Target, UPF0303 protein PATL70BA_2547: MTMKEKMTNLLNQEVVLQFDTFSNKMALEIGLLLVEEAEKENKPVTIDITRHNHQLFHVAMEGTSADNDTWVRRKSNVVNRFSHSSMYMSLKLEVKGGTMEEAYFLNSADFAAHGGSFPIRIKDTGVIGTITVSGLPSEQDHQMVVHVLSQYLKVGFDPITKVDI

Starting minibinder, 93 residues: HETPDEAQRRLRRAIREMERFVRAGDMRRFVMLLPALVVSFDDEDAVIAGVMGIAERVGRSDPEAARQVRSILAAIMGKTLAEVERIARRERQ

Backbone model:
């Protein structure tokens, strides 16, 4: 699969995985589904769901550390800045070339273009927050979020919502 | 190495094909192809203007399809509807 095909599939995920509304209760439900998914696969992660500056869900599963909190912050900053998933921005930066500082004049200490943060996008409104997982390789962090969102939003078997990175 | 004129011609052809799918009611294919269009062209504003042109032309007979085109475009570009509309207006000048 080419880089362009991977990037195309990632943008399709952002179109398909939009919300009509997003409530505090939805954040709890999605957060608990992410915990369940991580436990099922014995994959300890830190999970964060934040609407702008209002943290709605946060858990540090056994085996994680303060480094995971730093990664959550740095990955979610990318989503809030660019209005795209941190996985999409990772590939876009790779194509553009250079570091976050060189390509976008952003401090790498505050912005990490690595998979695992996904926009909470409201149809016809835009991005209002982030759903972030930290603790696995880049592609696996991303896939855990997308998998749970597909389940929650009841998106059926759609080859486009399944990205094999 | 593709020149700007070659890119513009390629974009116009792609926009015509995308409009054909929208007019046929094939919004699934439009959704599938729009990300590929965005990734394929360096000039994002030209892509926005071209796709907004589809919405304007289709909207004369199918306002809901035009609404869907605008909404999907805004999401894929990581922009608000207002931003997309402003860019399209500027590019028509």
């Amino acid at each position: 699969m080419t880089m362009k095909e991977k990037m195309t599939n990632l943008l399709n995920q952002e179109v398909v995985l939009q919300f009509d509304t997003f409530s505090n209760k939805m954040a709890l439900e999605i957060g608990l589904l992410l915990v369940e998914e991580a436990e099922k696969e014995n994959k300890p992660v830190t999970i964060d769901i934040t609407r702008h500056n209002h943290q709605l869900f946060h858990v540090a599963m056994e085996g994680t550390s303060a480094d995971n909190d730093t990664w959550v912050r740095r990955k979610s900053n990318v989503v809030n800045r660019f209005s795209h998933s941190s996985m999409y921005m990772s590939l876009k930066l790779e194509v553009k070339g250079g570091t976050m500082e060189e390509a976008y004049f952003l401090n790498s200490a505050d912005f990490a273009a690595h998979g695992g943060s996904f926009p909470i996008r409201i149809k016809d409104t835009g991005v209002i927050g982030t759903i972030t997982v930290s603790g696995l390789p880049s592609e696996q962090d991303h896939q855990m979020v997308v998998h749970v969102l597909s389940q929650y939003l009841k998106v059926g078997f759609d080859p486009i919502t399944k990205v094999d990175i | 190495h593709e020149t700007p004129d070659e890119a513009q011609r390629r974009l116009r052809r792609a926009i015509r094909e995308m409009e054909r799918f929208v007019r046929a009611g094939d919004m699934r294919r439009f959704v599938m192809l729009l990300p590929a269009l965005v990734v394929s062209f360096d000039d994002e504003d030209a892509v926005i203007a071209g796709v907004m042109g589809i919405a304007e032309r289709v909207g004369r007979s199918d306002p809901e399809a035009a609404r869907q085109v605008r909404s999907i475009l805004a999401a894929i570009m990581g922009k608000t509807l207002a931003e997309v509309e402003r860019i399209a207006r500027r590019e028509r000048q």

The site combines a helix near the target's N terminus with loops around His84 and Asp124. Binder Pro35 and Val39, on helix 2, cover target Lys4, Met7, Thr8, Leu11 and Asn12. From binder helix 4, Ile76 meets target Val15, while Arg67 and Ser71 engage target Asp124. All structures and outcomes here come from computational prediction, with no assay behind them.

The first step, A36I+G78Q, is predicted to impair binding severely. Binder Ala36 originally grazes target Thr8, and loop residue Gly78 lies beside target Phe82 to His84. The variant cannot be placed reliably, so crowding by either larger side chain is only a guess.

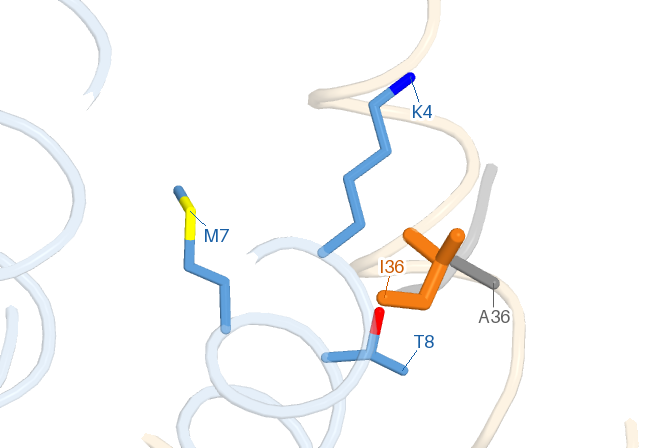
A36I overlaid on the starting pose, with the old side chain gray, the new one orange, and target Lys4, Met7 and Thr8 blue. Throughout, dashed lines are the polar contacts of just the one model drawn; only those that persist from model to model count as bonds in the text.

With V31T+A75V, the modelled interaction gets much stronger, making this the baseline. Binder Thr31 remains peripheral, but Val75 settles against target Glu14, Val15 and Arg121, where alanine made little contact. The backbones of binder Ile76 and Gly78 also gain hydrogen bonds to target His84. Valine plausibly fills a gap, though neither change is tested alone.

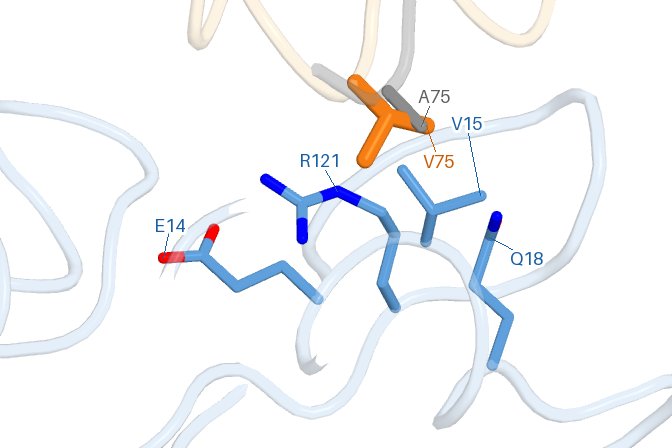
A75V among target Glu14, Val15, Gln18 and Arg121.

F21A is expected to help and is carried forward. Neither side chain at this helix 1 position has a steady target contact. Elsewhere, binder Ala14 and Leu33 now reach target Ile165, and Ile76 reaches target Leu11, suggesting an indirect adjustment of the helices.

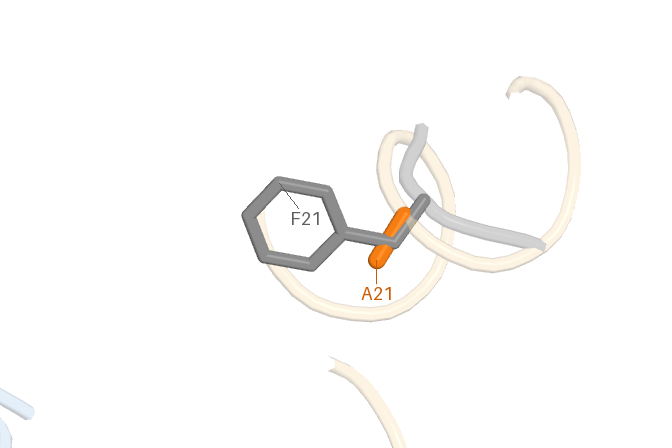
F21A, with no target residue close enough to draw.

A36T leaves predicted binding about the same, so alanine stays. Binder Ala36 rests against target Val163, whereas threonine only brushes target Thr8. Contacts with target Ile165 also disappear, which suggests that this tail contributes little.

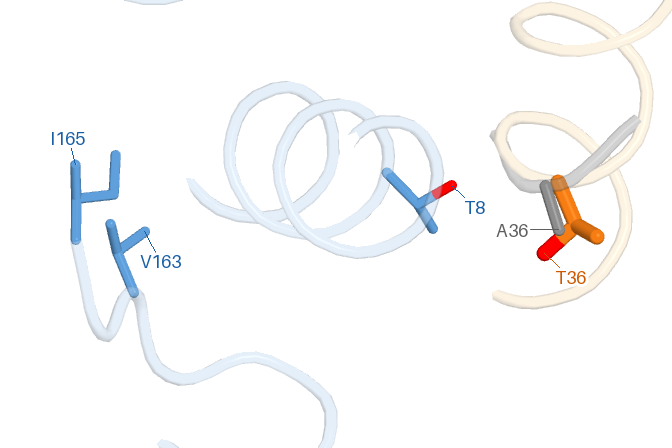
A36T near target Thr8, Val163 and Ile165.

The L33E+L37Y variant is less likely to bind, by the model, and is set aside. Both helix 2 leucines touch target Ile165, and neither replacement does. Charge or polarity may suit this hydrophobic patch poorly, although the previous step loses Ile165 contacts without penalty.

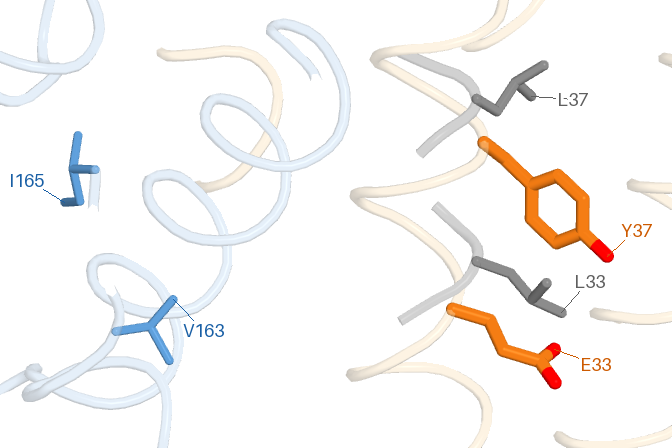
L33E+L37Y beside target Val163 and Ile165.

T31Q makes no appreciable difference to the prediction, and the baseline keeps threonine. Both side chains lie against target Val15, so this position seems to tolerate a longer polar residue.

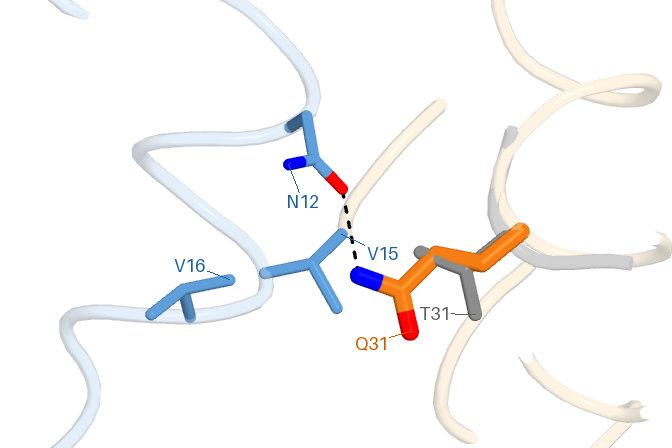
T31Q with target Asn12, Val15 and Val16.

G78T is predicted to weaken binding sharply and is dropped. Threonine leans on target Ser83 and His84, but glycine's backbone hydrogen bond to His84 is lost, along with contacts to target Ile165. Glycine can adopt backbone angles that other residues resist, and this loop probably needs that freedom.

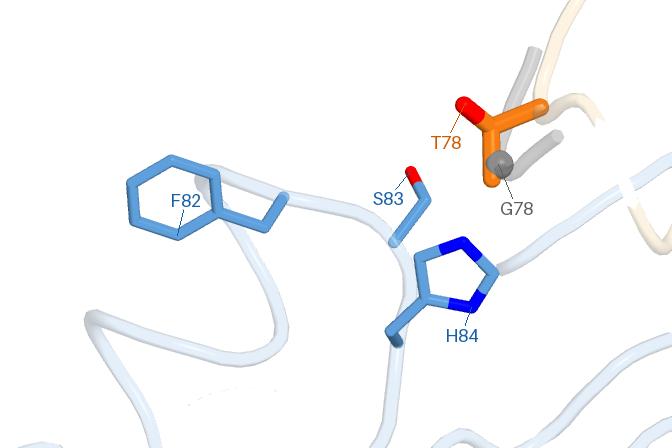
G78T beside target Phe82, Ser83 and His84.

A36L+I76E is expected to hurt badly, so the baseline stands. Binder Ala36 sits by target Val163, and Ile76 covers target Leu11 and Val15. Burying a charge at position 76 could be costly, as could extra bulk at 36, but the model finds no dependable arrangement to inspect.

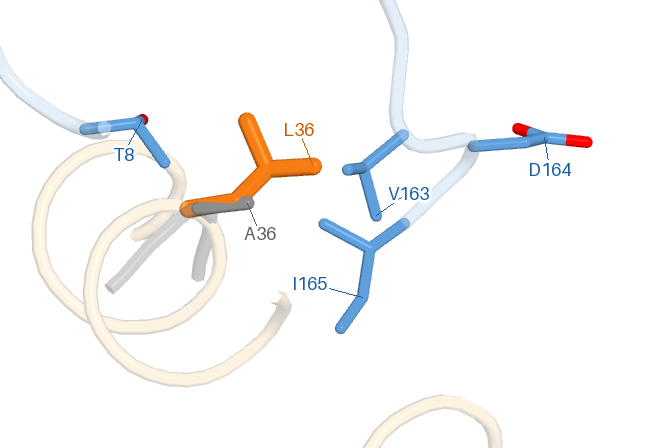
A36L overlaid on the baseline pose, near target Thr8, Val163, Asp164 and Ile165.

Under L33V+G78N, the modelled interaction gets much weaker, and neither change is kept. Binder Val33 loses leucine's contact with target Ile165. Asn78 hydrogen-bonds to the backbone of target Phe82 but gives up the backbone bond to His84, apparently a poor trade given the result for G78T.

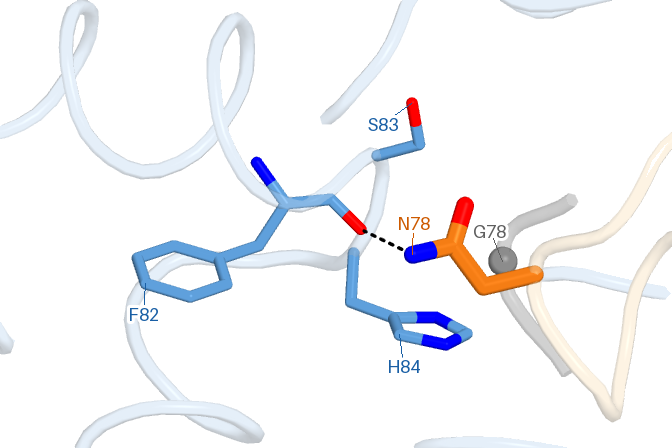
G78N next to target Phe82, Ser83 and His84.

L37F is roughly neutral for predicted binding, and leucine stays. Phenylalanine loses the contact with target Ile165, and binder Ala36 parts from target Val163. Again the target's tail looks dispensable.

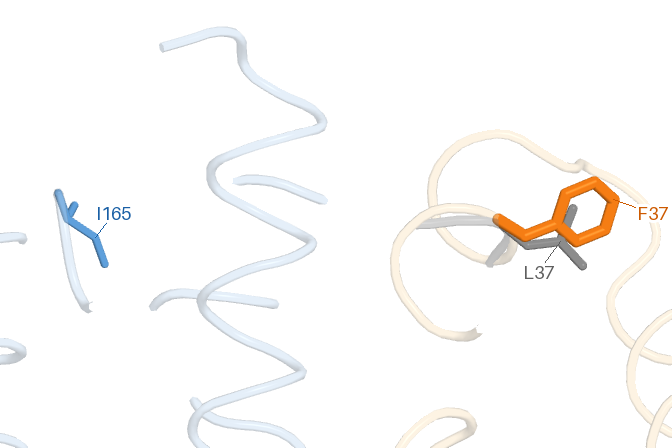
L37F with target Ile165.

L37Y+G78Q is predicted to impair binding greatly and is discarded. Binder Tyr37 leaves target Ile165, while Gln78 touches target Ser83 and His84 without the backbone hydrogen bond. New contacts from binder Thr80 and Leu81 to target Thr125 and Asp124 do not compensate. Losing glycine is the likelier cause, though the pair cannot establish that.

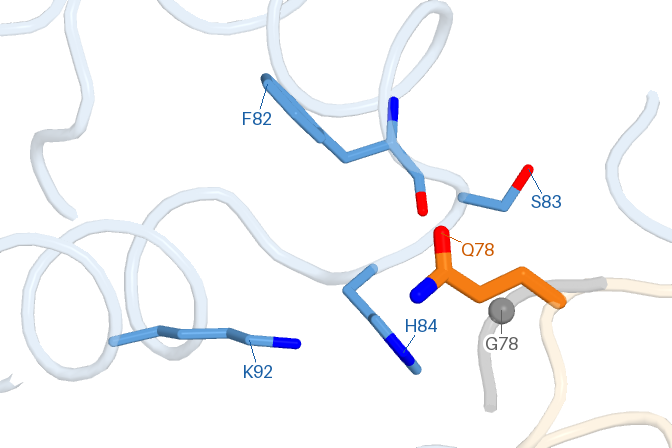
G78Q near target Phe82, Ser83, His84 and Lys92.

By the model, R28N+V75Y is far less likely to bind, leaving the baseline unchanged. Replacing binder Arg28 removes a salt bridge to target Asp158. Tyr75 adds hydrogen bonds to target Gln18 and the backbone of Glu14 and Val15, but contacts along binder helix 2 shift. The ring may be too large for the space that valine fills.

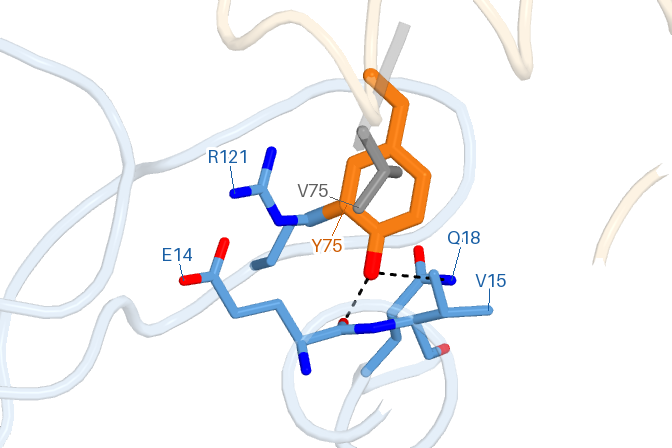
V75Y among target Glu14, Val15, Gln18 and Arg121.

P35A+M77L is predicted to improve binding and becomes the baseline. Binder Ala35 keeps proline's contacts with target Thr8 and Leu11, while Leu77, like methionine, only skims target His84. Binder Met32 gains target Asn12, but Glu44 loses its salt bridge to target Lys92. These contacts do not clearly explain the gain. Removing proline may steady helix 2, though either change could be responsible.

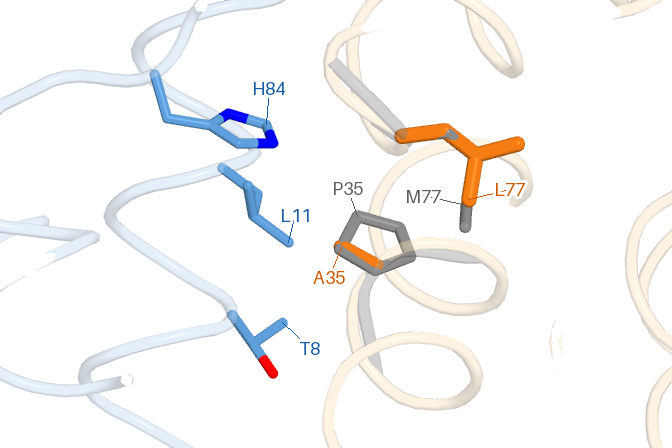
P35A+M77L with target Thr8, Leu11 and His84.

A35T+G78N is expected to hurt considerably and is not adopted. Binder Thr35 keeps alanine's partners. Asn78 forms hydrogen bonds with target Phe82 and Ser83, yet the backbone bond to His84 is missing again, and binder Val75 slips off target Glu14. Added polar contacts seem unable to replace the glycine loop's fit.

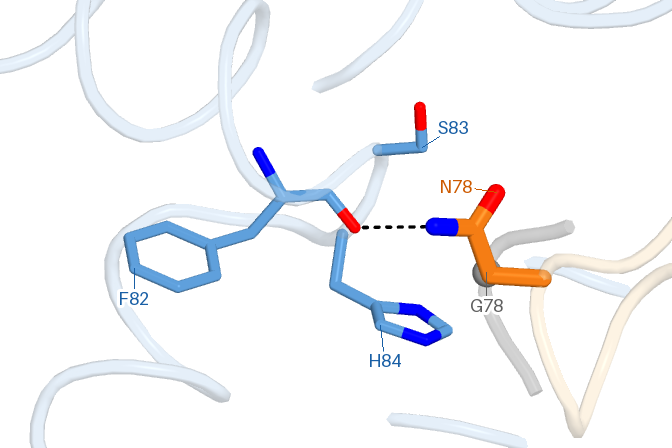
G78N alongside target Phe82, Ser83 and His84.

With A35Y+V39Y, predicted binding weakens greatly, so the smaller residues remain. Binder Tyr35 extends to target Asn12, Val15 and Ile160, while Tyr39 keeps target Lys4 but loses Met7. Binder Thr31, Met32 and Ile72 lose their contacts with the target helix, suggesting that the rings prop the surfaces apart.

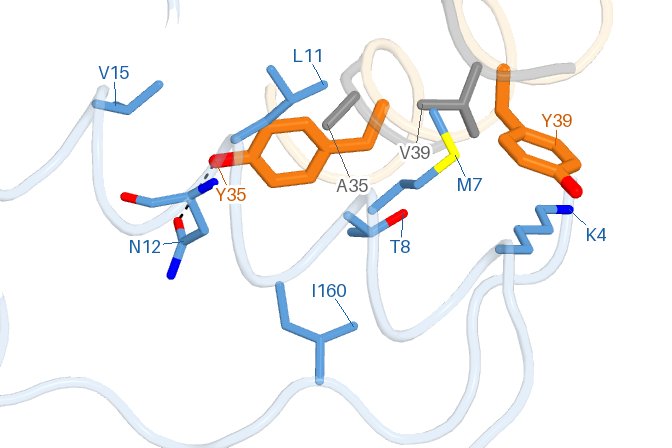
A35Y+V39Y along target Lys4, Met7, Thr8, Leu11, Asn12, Val15 and Ile160.

V75Y+L81H makes the modelled interaction much weaker and is rejected. Binder Tyr75 gives up target Glu14 and Val15 for Gln18 and the Asp124 backbone. On helix 5, His81 loses leucine's contact with target Asp124. A poor fit for tyrosine would account for both Tyr75 variants, although each carries another change.

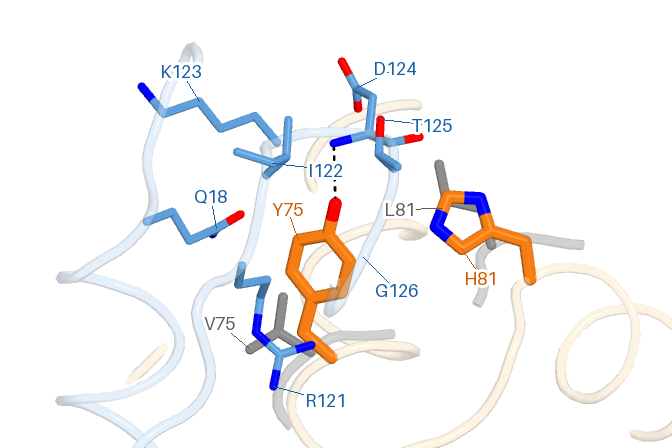
V75Y+L81H near target Gln18 and Arg121 through Gly126.

I76Q is predicted to weaken binding, and isoleucine is retained. Glutamine still meets target Leu11 and Val15 and preserves the backbone hydrogen bond to His84. With the same partners, the likely cost is chemical: a polar amide sheds water to face hydrocarbon side chains that offer it no hydrogen bonds.

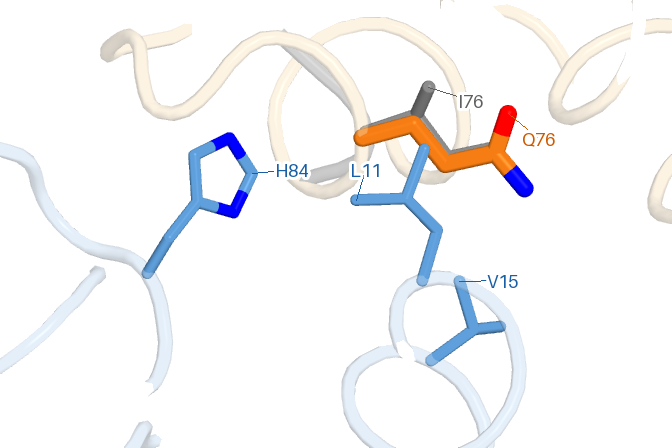
I76Q with target Leu11, Val15 and His84.

V39H+S71H is expected to hurt and is left out. Binder His39 trades target Lys4 for Thr8, Leu11 and a hydrogen bond to Tyr88, while keeping Met7. His71 preserves serine's hydrogen bond to target Asp124. The contacts show no obvious cause, though the larger rings may fit less comfortably.

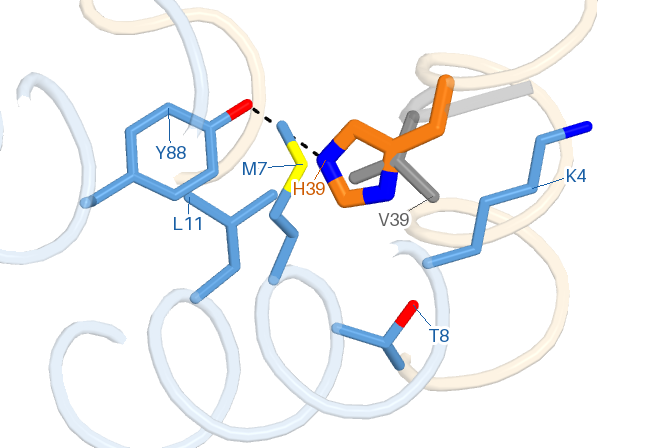
V39H among target Lys4, Met7, Thr8, Leu11 and Tyr88.

The best design in the series carries F21A+V31T+P35A+A75V+M77L. Its interface is modelled with confidence, and it is predicted to bind much better than the start.

Final sequence: HETPDEAQRRLRRAIREMERAVRAGDMRRFTMLLAALVVSFDDEDAVIAGVMGIAERVGRSDPEAARQVRSILAVILGKTLAEVERIARRERQ

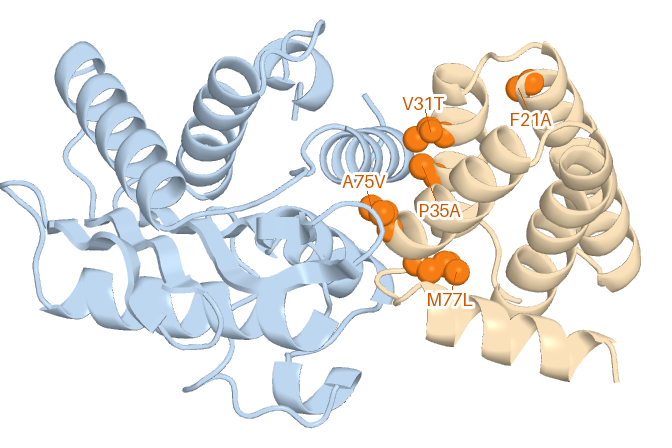
The final complex, with the target pale blue, the binder pale orange and side chains that differ from the start as orange spheres.

The predictions favor compact, largely nonpolar side chains along the target's N-terminal helix: binder Ala35 against target Thr8 and Leu11, Val39 against Lys4 and Met7, Val75 between Glu14, Val15 and Arg121, and Ile76 over Leu11 and Val15. They strongly favor glycine at binder position 78, whose backbone joins that of Ile76 in hydrogen bonding to target His84. Binder Arg67, Ser71 and Leu81 surround target Asp124 with a salt bridge, a hydrogen bond and side-chain packing, though none is tested alone. Binder position 31 accepts threonine or glutamine, and alanine is preferred to phenylalanine at 21, away from the interface.

The model disfavors replacing Gly78, putting a polar residue at 76, and combinations that bring large rings to 35, 39 or 75. Contacts with the target's tail appear optional, and extra hydrogen bonds do not rescue predicted binding when the close fit against the target helix and His84 is disturbed.